# Designing a nanobody against a bacterial DUF2442 protein

How does a binder grip a surface where oily side chains lie among charged and polar ones? Covering the oily groups is favorable, but stripping water from their neighbors is costly unless they find new partners. This is the problem posed by our target, a bacterial DUF2442 domain-containing protein, at a site made mostly of strands.

The target sequence is: MLISVKDVKPLKNYELLLSFDNCEMRIFDMKPYLNKGIYKELKDVTLFESVKVSFDSIEWKNHIDIDPEFLYFKSKPYLI

The starting nanobody, 112 residues long, is: EVQLVESGGGLVQAGGSLRLSCVASGITDPDPALAWYRQPPGNERDWVATIYREATQYADSVKGRFTVSRDNAKNTLYLQMNSLEPEDTATYYCWDVVNKIWGQGTLVTVSS

Structure prediction before any mutation:
Amino acid sequence: MLISVKDVKPLKNYELLLSFDNCEMRIFDMKPYLNKGIYKELKDVTLFESVKVSFDSIEWKNHIDIDPEFLYFKSKPYLI
Amino acid sequence: EVQLVESGGGLVQAGGSLRLSCVASGITDPDPALAWYRQPPGNERDWVATIYREATQYADSVKGRFTVSRDNAKNTLYLQMNSLEPEDTATYYCWDVVNKIWGQGTLVTVSS
Repeated sequence: MLISVKDVKPLKNYELLLSFDNCEMRIFDMKPYLNKGIYKELKDVTLFESVKVSFDSIEWKNHIDIDPEFLYFKSKPYLI
Repeated sequence: EVQLVESGGGLVQAGGSLRLSCVASGITDPDPALAWYRQPPGNERDWVATIYREATQYADSVKGRFTVSRDNAKNTLYLQMNSLEPEDTATYYCWDVVNKIWGQGTLVTVSS
């Protein structure tokens, strides 16, 4: 399955609002991953909020990135 | 301090149209993510629509009848409601997805 992130918006409590090229908006919760390896750095709110779209996915200022299929399958449809 | 103020609610007959506005103040983010919710009498708040940049998403119950839009220069979120049905009767709330702040709500009553 080919999926690309079109837009990303950092939210409170380490969540991301994601817009994908299939016209879906989804919420990804980063909290389960914040105790794992390089992702521990993202506990810094300023760094977390630096997230931008990069190529077909997302990247933070420290060059941490996440696979777009992982973001898609681990996110939930936008329903508050 | 972010504040959201809804307006445009009222009494409308079934099949009619109504346009709601939500004026946002205190938002410093140039790209806010905003949503409409509604709470029918005696029920929980239900999601209606969300807008972020060019992306819009709608609840199945309102698809094709409601349109969400935004005027960034005025920090105003709109909900155009067409082909209204009595089941659309609810208090409509604006929601700031990022700051998790509700507006005060505006009542829409659809009579048969």

All structures and binding effects here are computed, not measured. Numbering runs sequentially along each chain, without an antibody scheme, and the CDRs are the nanobody's three variable loops. In each round a script mutates the best binder so far, and the variant is compared with that running best.

## Round 1

What happens on changing threonine 50 to tryptophan? This CDR2 threonine rests against the target's Met25 and Tyr78.

The variant comes out behind in the prediction, and the starting design stays. No reliable binding arrangement emerges, perhaps because the double ring is too bulky here.

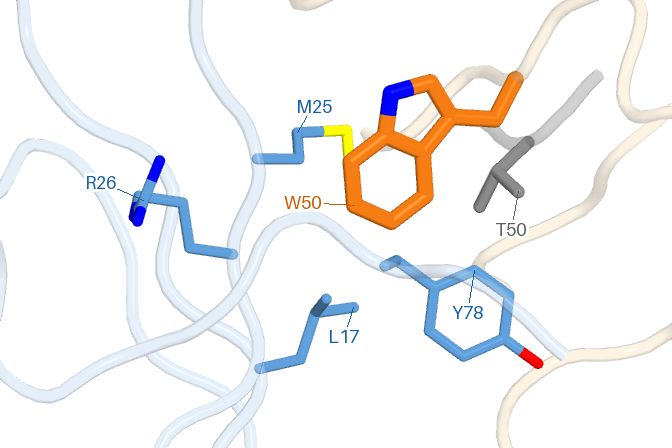
Threonine 50 to tryptophan near target Met25 and Tyr78, with the old side chain gray, the new one orange and target residues blue. Throughout, dashed lines are the polar contacts of just the one model drawn; the text follows the consensus of the predictions, so the two can differ.

## Round 2

What about threonine 50 to tyrosine, together with arginine 53 to valine? The threonine touches target Met25 and Tyr78, while the CDR2 arginine forms a salt bridge with target Asp7.

The pair is predicted to be advantageous and becomes the running best. The binder shifts, and its Tyr50 hydrogen-bonds to the backbone of target Met25 while adding contact with target Leu79. Binder Val53 still touches Asp7, without the salt bridge. Tyrosine's ring and hydroxyl plausibly suit this mixed surface, but neither mutation can claim the gain alone.

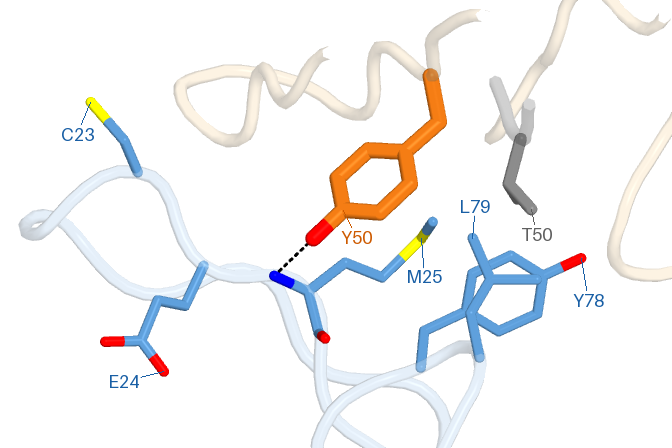
Threonine 50 to tyrosine, with target Met25, Tyr78 and Leu79.

## Round 3

How does the binder take alanine 33 to serine with tyrosine 50 to aspartate? The CDR1 alanine grazes target Lys9, Leu17 and Met25, and the tyrosine lies against target Met25, Tyr78 and Leu79.

It falls far behind in the prediction, with no dependable pose, and both mutations are dropped. Putting a charge among oily neighbors is a likely cost, though the serine may contribute.

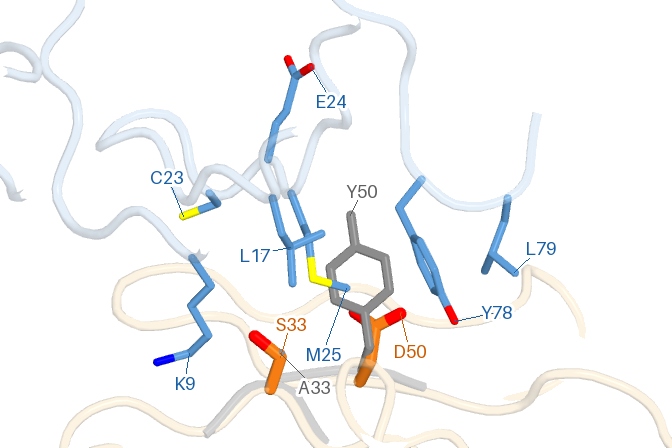
Tyrosine 50 to aspartate and alanine 33 to serine, laid onto the earlier pose near target Leu17, Met25 and Tyr78.

## Round 4

Where do tyrosine 52 to threonine and valine 53 to aspartate lead? This CDR2 tyrosine spans target Asp7, Lys9, Leu17, Leu18, Ser19 and Met25 and makes several hydrogen bonds. The valine touches target Asp7.

The combination is predicted to be severely damaging and is discarded. The binder cannot be placed with confidence. Threonine may be too short to cover the patch, and the new aspartate could repel Asp7.

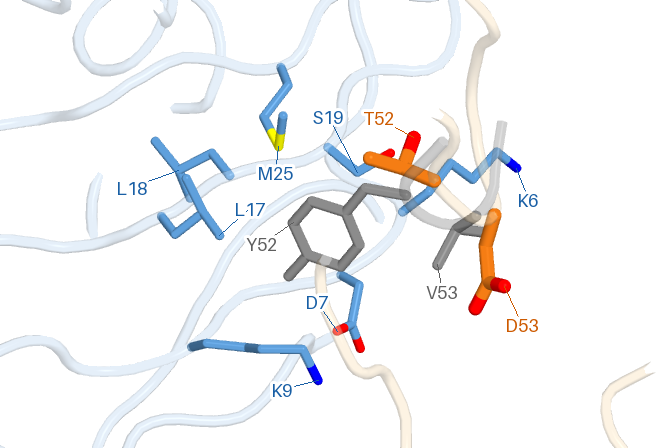
Tyrosine 52 to threonine and valine 53 to aspartate, laid onto the earlier pose near target Asp7, Leu17 and Met25.

## Round 5

What follows from glutamine 57 to asparagine and tryptophan 95 to methionine? The CDR2 glutamine hydrogen-bonds to the backbone of target Cys23, and the CDR3 tryptophan to target Tyr78.

This design comes out behind in the prediction and is set aside. Binder Asn57 has no lasting contact, and Met95 only brushes Tyr78. Binder Tyr37 picks up a hydrogen bond to Tyr78, apparently too little to compensate.

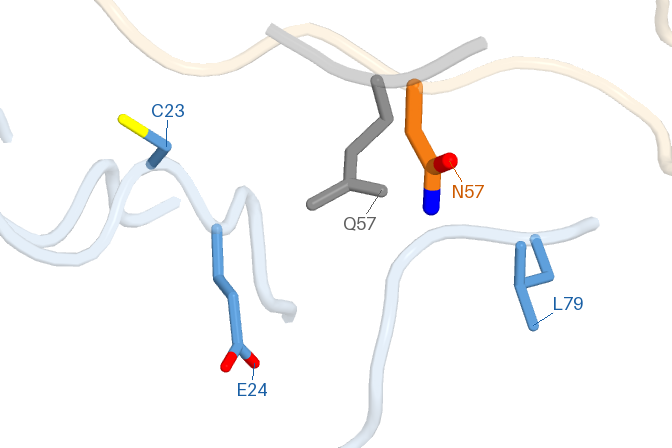
Glutamine 57 to asparagine, with target Cys23, Glu24 and Leu79.

## Round 6

What is the effect of valine 53 to histidine plus glutamate 54 to tryptophan? These CDR2 neighbors touch target Asp7 and Lys6, respectively.

The predicted damage is large, so the running best stands. No trustworthy pose is found. Two rings might crowd the loop against the target strand, but their effects cannot be separated.

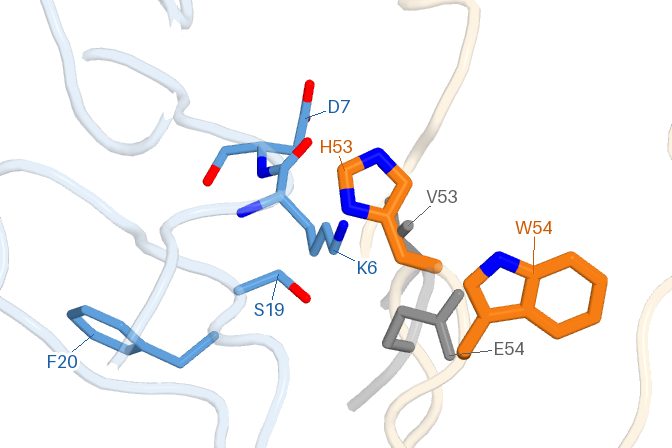
Valine 53 to histidine and glutamate 54 to tryptophan, laid onto the earlier pose near target Lys6 and Asp7.

## Round 7

What does tyrosine 52 to leucine do? Besides its broad packing, the tyrosine hydrogen-bonds to target Asp7, Val8 and Ser19.

Leucine comes out far ahead in the prediction and is carried forward. It makes none of those bonds, yet nestles against target Asp7, Val8, Lys9, Leu17, Leu18, Ser19 and Met25. The pose shifts: binder Tyr50 leaves target Tyr78 and bonds to target Ser19, while framework residues Tyr37 and Trp47 engage target Ile80. A compact, branched side chain probably fits this patch better and lets the rest of the binder settle.

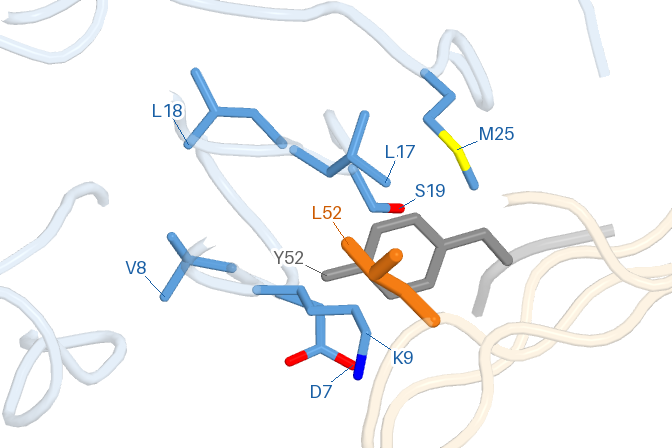
Tyrosine 52 to leucine, among target Asp7, Val8, Lys9, Leu17 and Met25.

## Round 8

How do proline 32 to glycine and tyrosine 50 to serine fare? The CDR1 proline just reaches target Lys9. The tyrosine now contacts target Ser19, Cys23, Met25 and Ile80, and hydrogen-bonds to Ser19 and the backbone of target Cys23 and Glu24.

They land far behind in the prediction, without a credible pose, and neither is kept. Serine retains a hydroxyl but presumably lacks the ring's reach, while glycine may loosen CDR1.

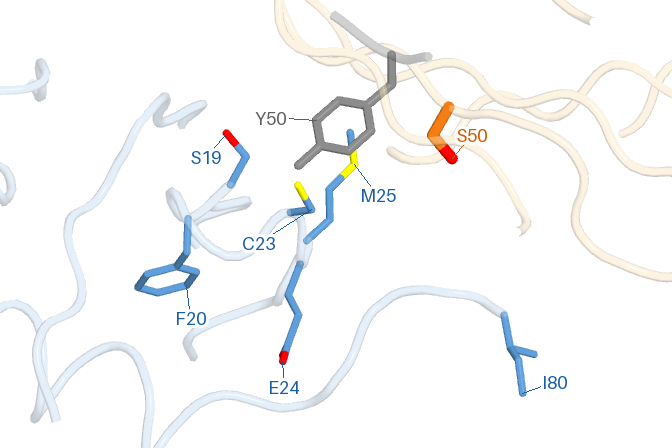
Tyrosine 50 to serine, with target Ser19, Cys23, Met25 and Ile80.

## Round 9

What does glutamine 57 to asparagine do by itself? In the present pose, the glutamine touches target Cys23 and hydrogen-bonds to target Ser19 and the Phe20 backbone.

The mutation is predicted to be damaging, and glutamine stays. Asparagine keeps Ser19 and Cys23 but trades the Phe20 bond for one to target Lys6. The shorter amide may struggle to serve Ser19 and Phe20 together, although the contacts do not clearly explain the loss.

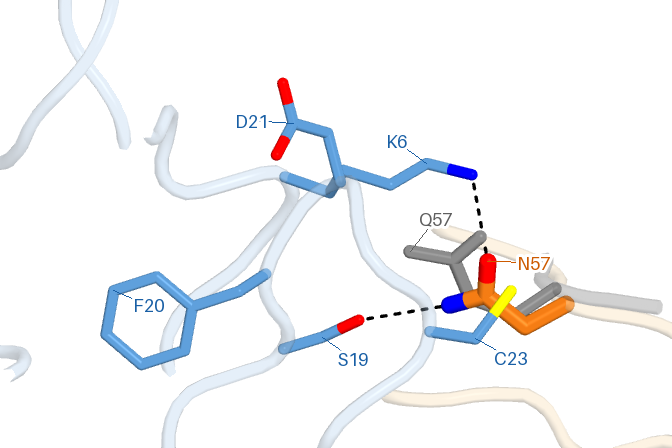
Glutamine 57 to asparagine, with target Lys6, Ser19, Phe20 and Cys23.

## Round 10

What comes of aspartate 29 to leucine with tyrosine 50 to glutamate? The CDR1 aspartate forms a salt bridge with target Lys9, and the tyrosine sits among target Ser19, Cys23, Met25 and Ile80.

The prediction puts this pair far behind, and it is dropped. No convincing complex forms. Leucine cannot make the salt bridge, and glutamate brings negative charge near target Glu24, so either could be responsible.

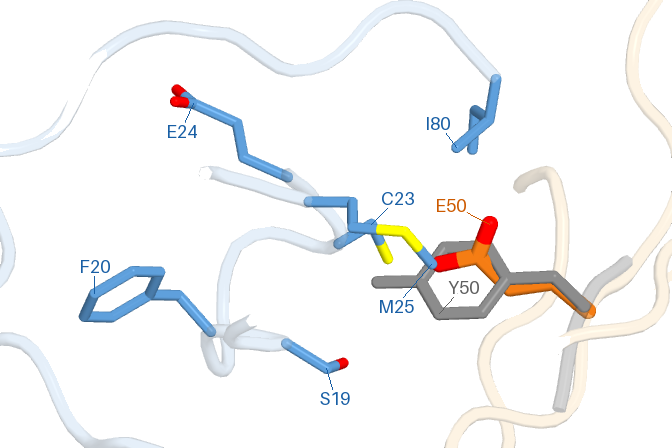
Tyrosine 50 to glutamate, laid onto the earlier pose near target Cys23, Glu24 and Met25.

## Round 11

How does valine 98 to glutamine turn out? This CDR3 valine makes only glancing contact with target Lys9, Leu11, Leu17 and Tyr78.

It is predicted to be advantageous and joins the running best. Binder Gln98 hydrogen-bonds to Lys9 and lies against Leu17 and Tyr78. Nearby, binder Trp95 gains contact with target Ile80, while binder Val97 loses a backbone bond to Tyr78. The longer side chain seems to suit both kinds of neighbor, offering carbon for packing and an amide for the lysine.

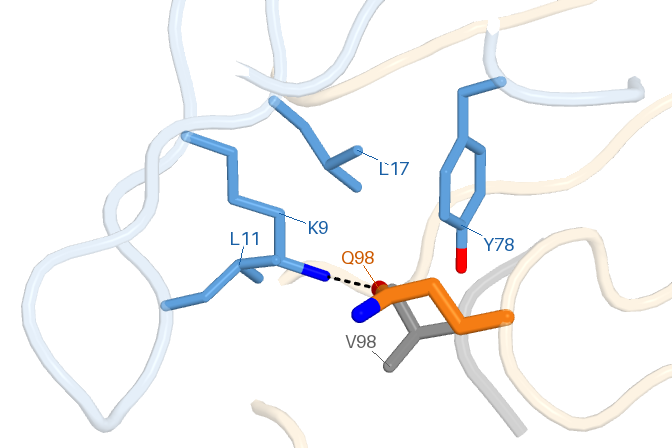
Valine 98 to glutamine, with target Lys9, Leu11, Leu17 and Tyr78.

## Round 12

What happens with leucine 52 to phenylalanine and tyrosine 58 to leucine? The leucine covers the patch around target Val8, Leu17 and Met25, whereas the CDR2 tyrosine scarcely meets target Cys23.

The variant comes out far behind in the prediction and is not kept. Binder Leu58 remains marginal, but Phe52 loses target Val8, Lys9 and Leu18, and binder Tyr37 and Trp47 let go of target Ile80. This echoes the earlier tyrosine and suggests that a ring fits less well at 52, though the second mutation may matter too.

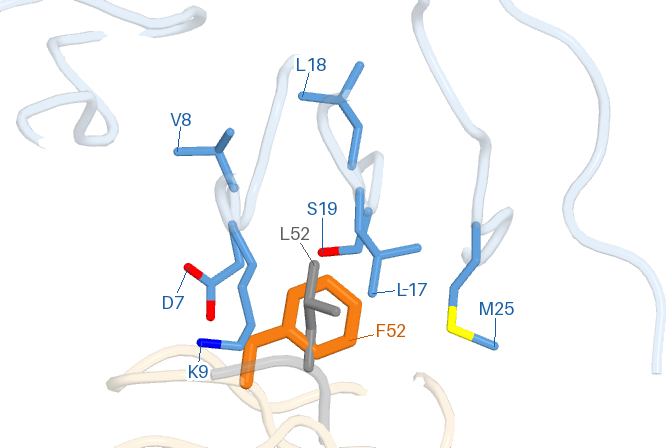
Leucine 52 to phenylalanine, with target Val8, Lys9, Leu17, Leu18 and Met25.

## Round 13

Where do aspartate 29 to glutamate and alanine 55 to leucine leave the design? The aspartate pairs with target Lys9. The CDR2 alanine touches target Lys6 and Asp7, bonding to the latter through its backbone.

Together they are predicted to be very damaging, and both are discarded. Binder Glu29 keeps the charge but hardly reaches Lys9. Binder Leu55 retains alanine's contacts, while binder Trp47 and Tyr50 lose target Ile80. The longer acid may misplace its charge, or the leucine may nudge the binder aside.

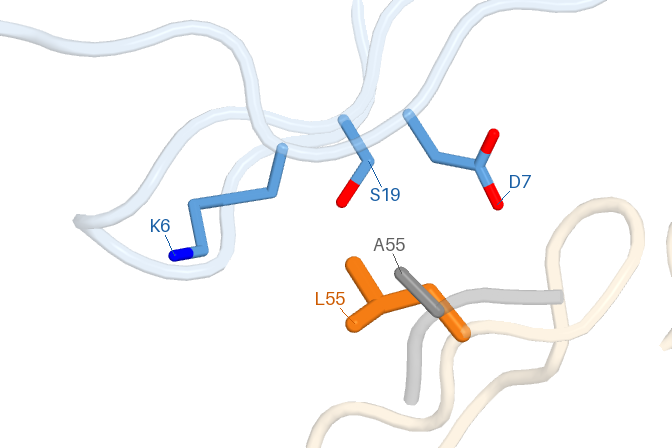
Alanine 55 to leucine, with target Lys6, Asp7 and Ser19.

## Round 14

What about aspartate 29 to tryptophan alone? The aspartate's contact is its salt bridge to target Lys9.

Tryptophan comes out behind in the prediction, so aspartate remains. The new ring finds no steady partner, and the lost charge pair is the simplest explanation.

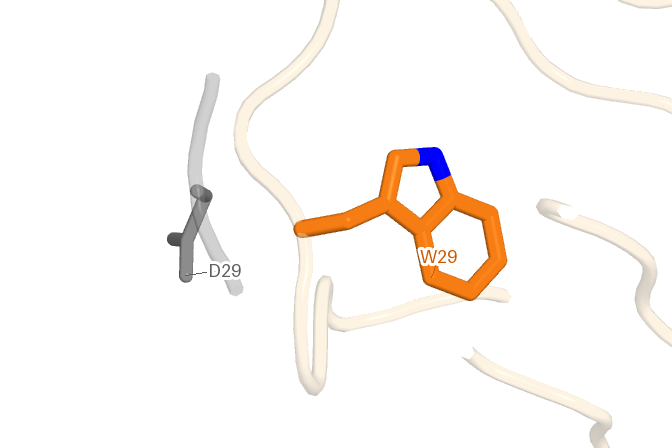
Aspartate 29 to tryptophan, with the old binder laid onto the new pose and no target residue close enough to draw.

## Round 15

How does glutamine 57 to asparagine behave now that the binder carries Gln98? Glutamine 57 still engages target Ser19, Phe20 and Cys23.

This time it is predicted to be tolerated, with about the same result, and the running best is unchanged. Asparagine bonds to target Lys6 and the Phe20 backbone and touches Cys23, but both it and binder Tyr50 lack a bond to Ser19. Keeping Phe20 might explain the difference from round 9, though that is uncertain.

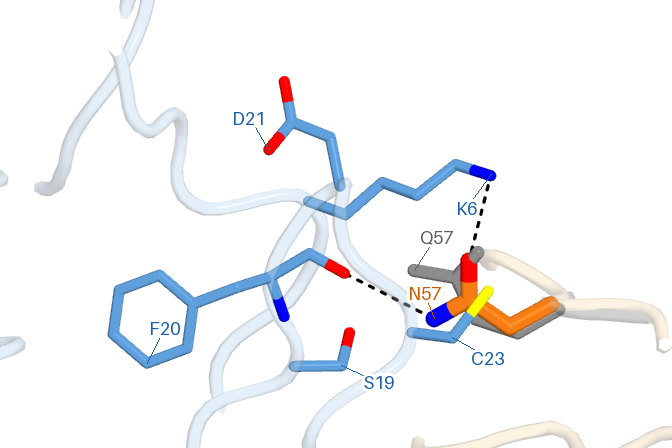
Glutamine 57 to asparagine, with target Lys6, Ser19, Phe20 and Cys23.

## Round 16

And glutamine 57 to tyrosine? The amide being replaced hydrogen-bonds to target Ser19 and the Phe20 backbone.

The predicted result is far behind, and glutamine is retained. The ring touches target Lys6, Ser19 and Cys23 but makes no hydrogen bond, and binder Trp47 and Tyr50 lose their packing against Cys23. Its bulk probably disturbs a spot better served by an amide.

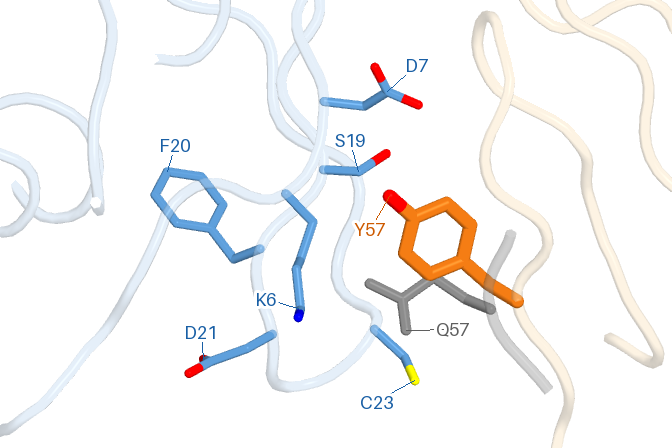
Glutamine 57 to tyrosine, with target Lys6, Ser19, Phe20 and Cys23.

## Round 17

What does valine 53 to arginine, the starting residue, do here? The valine now rests on target Lys9, and its backbone bonds to target Asp7.

The reversal is predicted to be severely damaging and is dropped. No reliable pose remains. Arginine once paired with Asp7, but the binder has since moved, and its positive charge may now land beside Lys9.

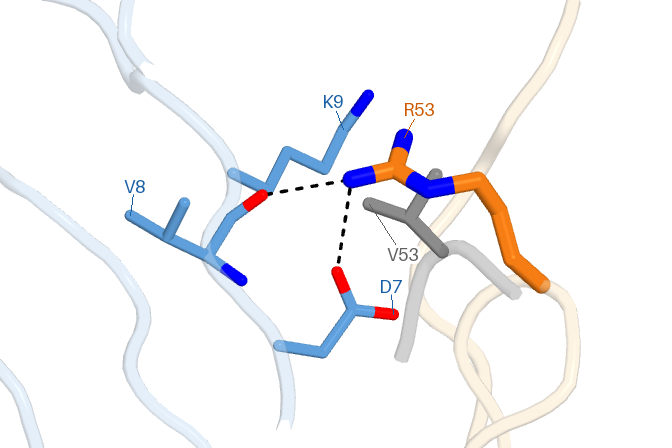
Valine 53 to arginine, with target Asp7, Val8 and Lys9.

## Round 18

What is the effect of alanine 33 to leucine? The alanine only skims target Lys9.

Leucine finishes far behind in the prediction, and alanine stays. It reaches target Met25, but binder Val97 loses that same residue, and binder Tyr50 loses its packing on target Cys23 and its bond to the Glu24 backbone. The added bulk appears to displace existing contacts.

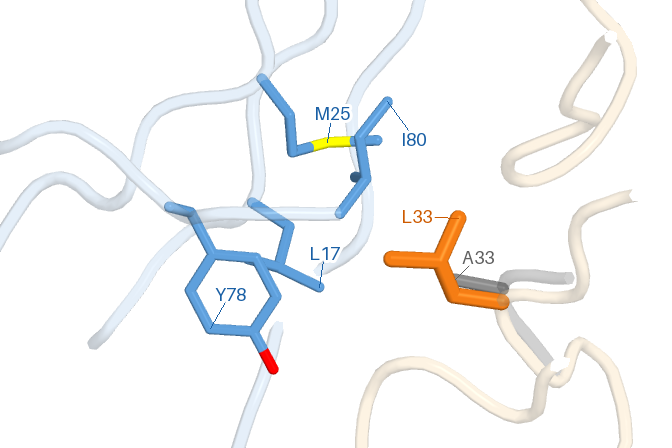
Alanine 33 to leucine, with target Leu17, Met25, Tyr78 and Ile80.

## Round 19

How do alanine 33 to tryptophan and valine 53 to asparagine fare? Both original residues touch target Lys9, the alanine faintly, and the valine's backbone bonds to target Asp7.

The pair is predicted to be highly damaging and is left out. Binder Trp33 spreads over much of the patch that binder Leu52 occupied, while Asn53 has no stable contact. The pose shifts, and binder Tyr37 and Trp47 lose target Ile80. Even broad new contact can evidently cost more than it brings, though the blame may be shared.

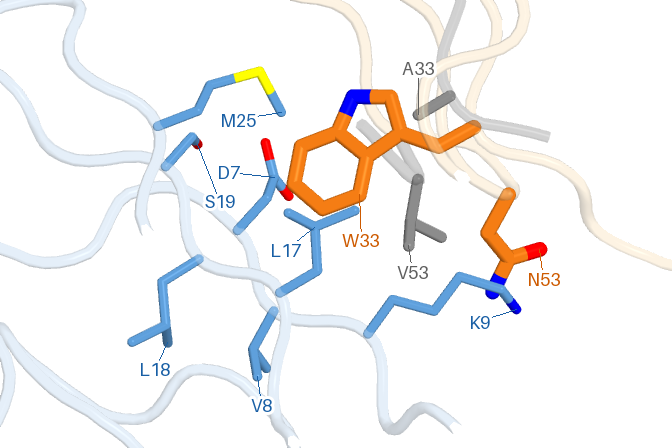
Alanine 33 to tryptophan and valine 53 to asparagine, with target Asp7, Lys9, Leu17 and Met25.

## What this target wants from a binder

The best design overall comes from round 11 and carries threonine 50 to tyrosine, tyrosine 52 to leucine, arginine 53 to valine and valine 98 to glutamine. It comes out far ahead of the start in the prediction, with a confidently modelled interface.

Its sequence is: EVQLVESGGGLVQAGGSLRLSCVASGITDPDPALAWYRQPPGNERDWVAYILVEATQYADSVKGRFTVSRDNAKNTLYLQMNSLEPEDTATYYCWDVQNKIWGQGTLVTVSS

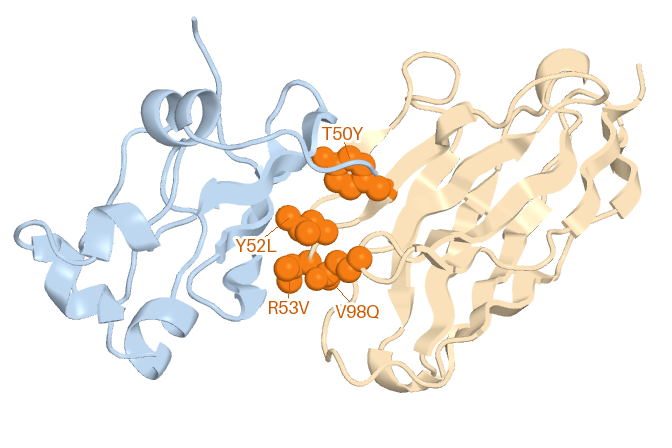
The final complex, with the target pale blue, the binder pale orange and side chains that differ from the start as orange spheres.

The predictions favor an interface centered on CDR2. Binder position 52 does best with leucine, a compact hydrophobic side chain covering target Val8, Leu17 and Met25. At binder position 50 they favor tyrosine, which lies against target Met25 and Ile80 while hydrogen-bonding to Ser19 and nearby backbone, although it was never introduced alone. Small residues, binder Val53 and Ala55, sit along the target strand and bond to Asp7 through their backbones.

Around this center, the predictions favor an amide at binder position 57, with glutamine the safer choice. They also favor two partners for target Lys9: binder Asp29 for a salt bridge and binder Gln98 for a hydrogen bond. Binder Tyr37, Trp47, Trp95 and Val97 gather around target Ile80, and several poorer variants lose part of that contact.

The predictions argue against bulk at binder position 33, tryptophan at 29 or 50, tyrosine at 57 and arginine at 53 in the final pose. Rings at 52 also look less suitable, as do, on the weaker evidence of paired mutations, acidic or very small residues at 50.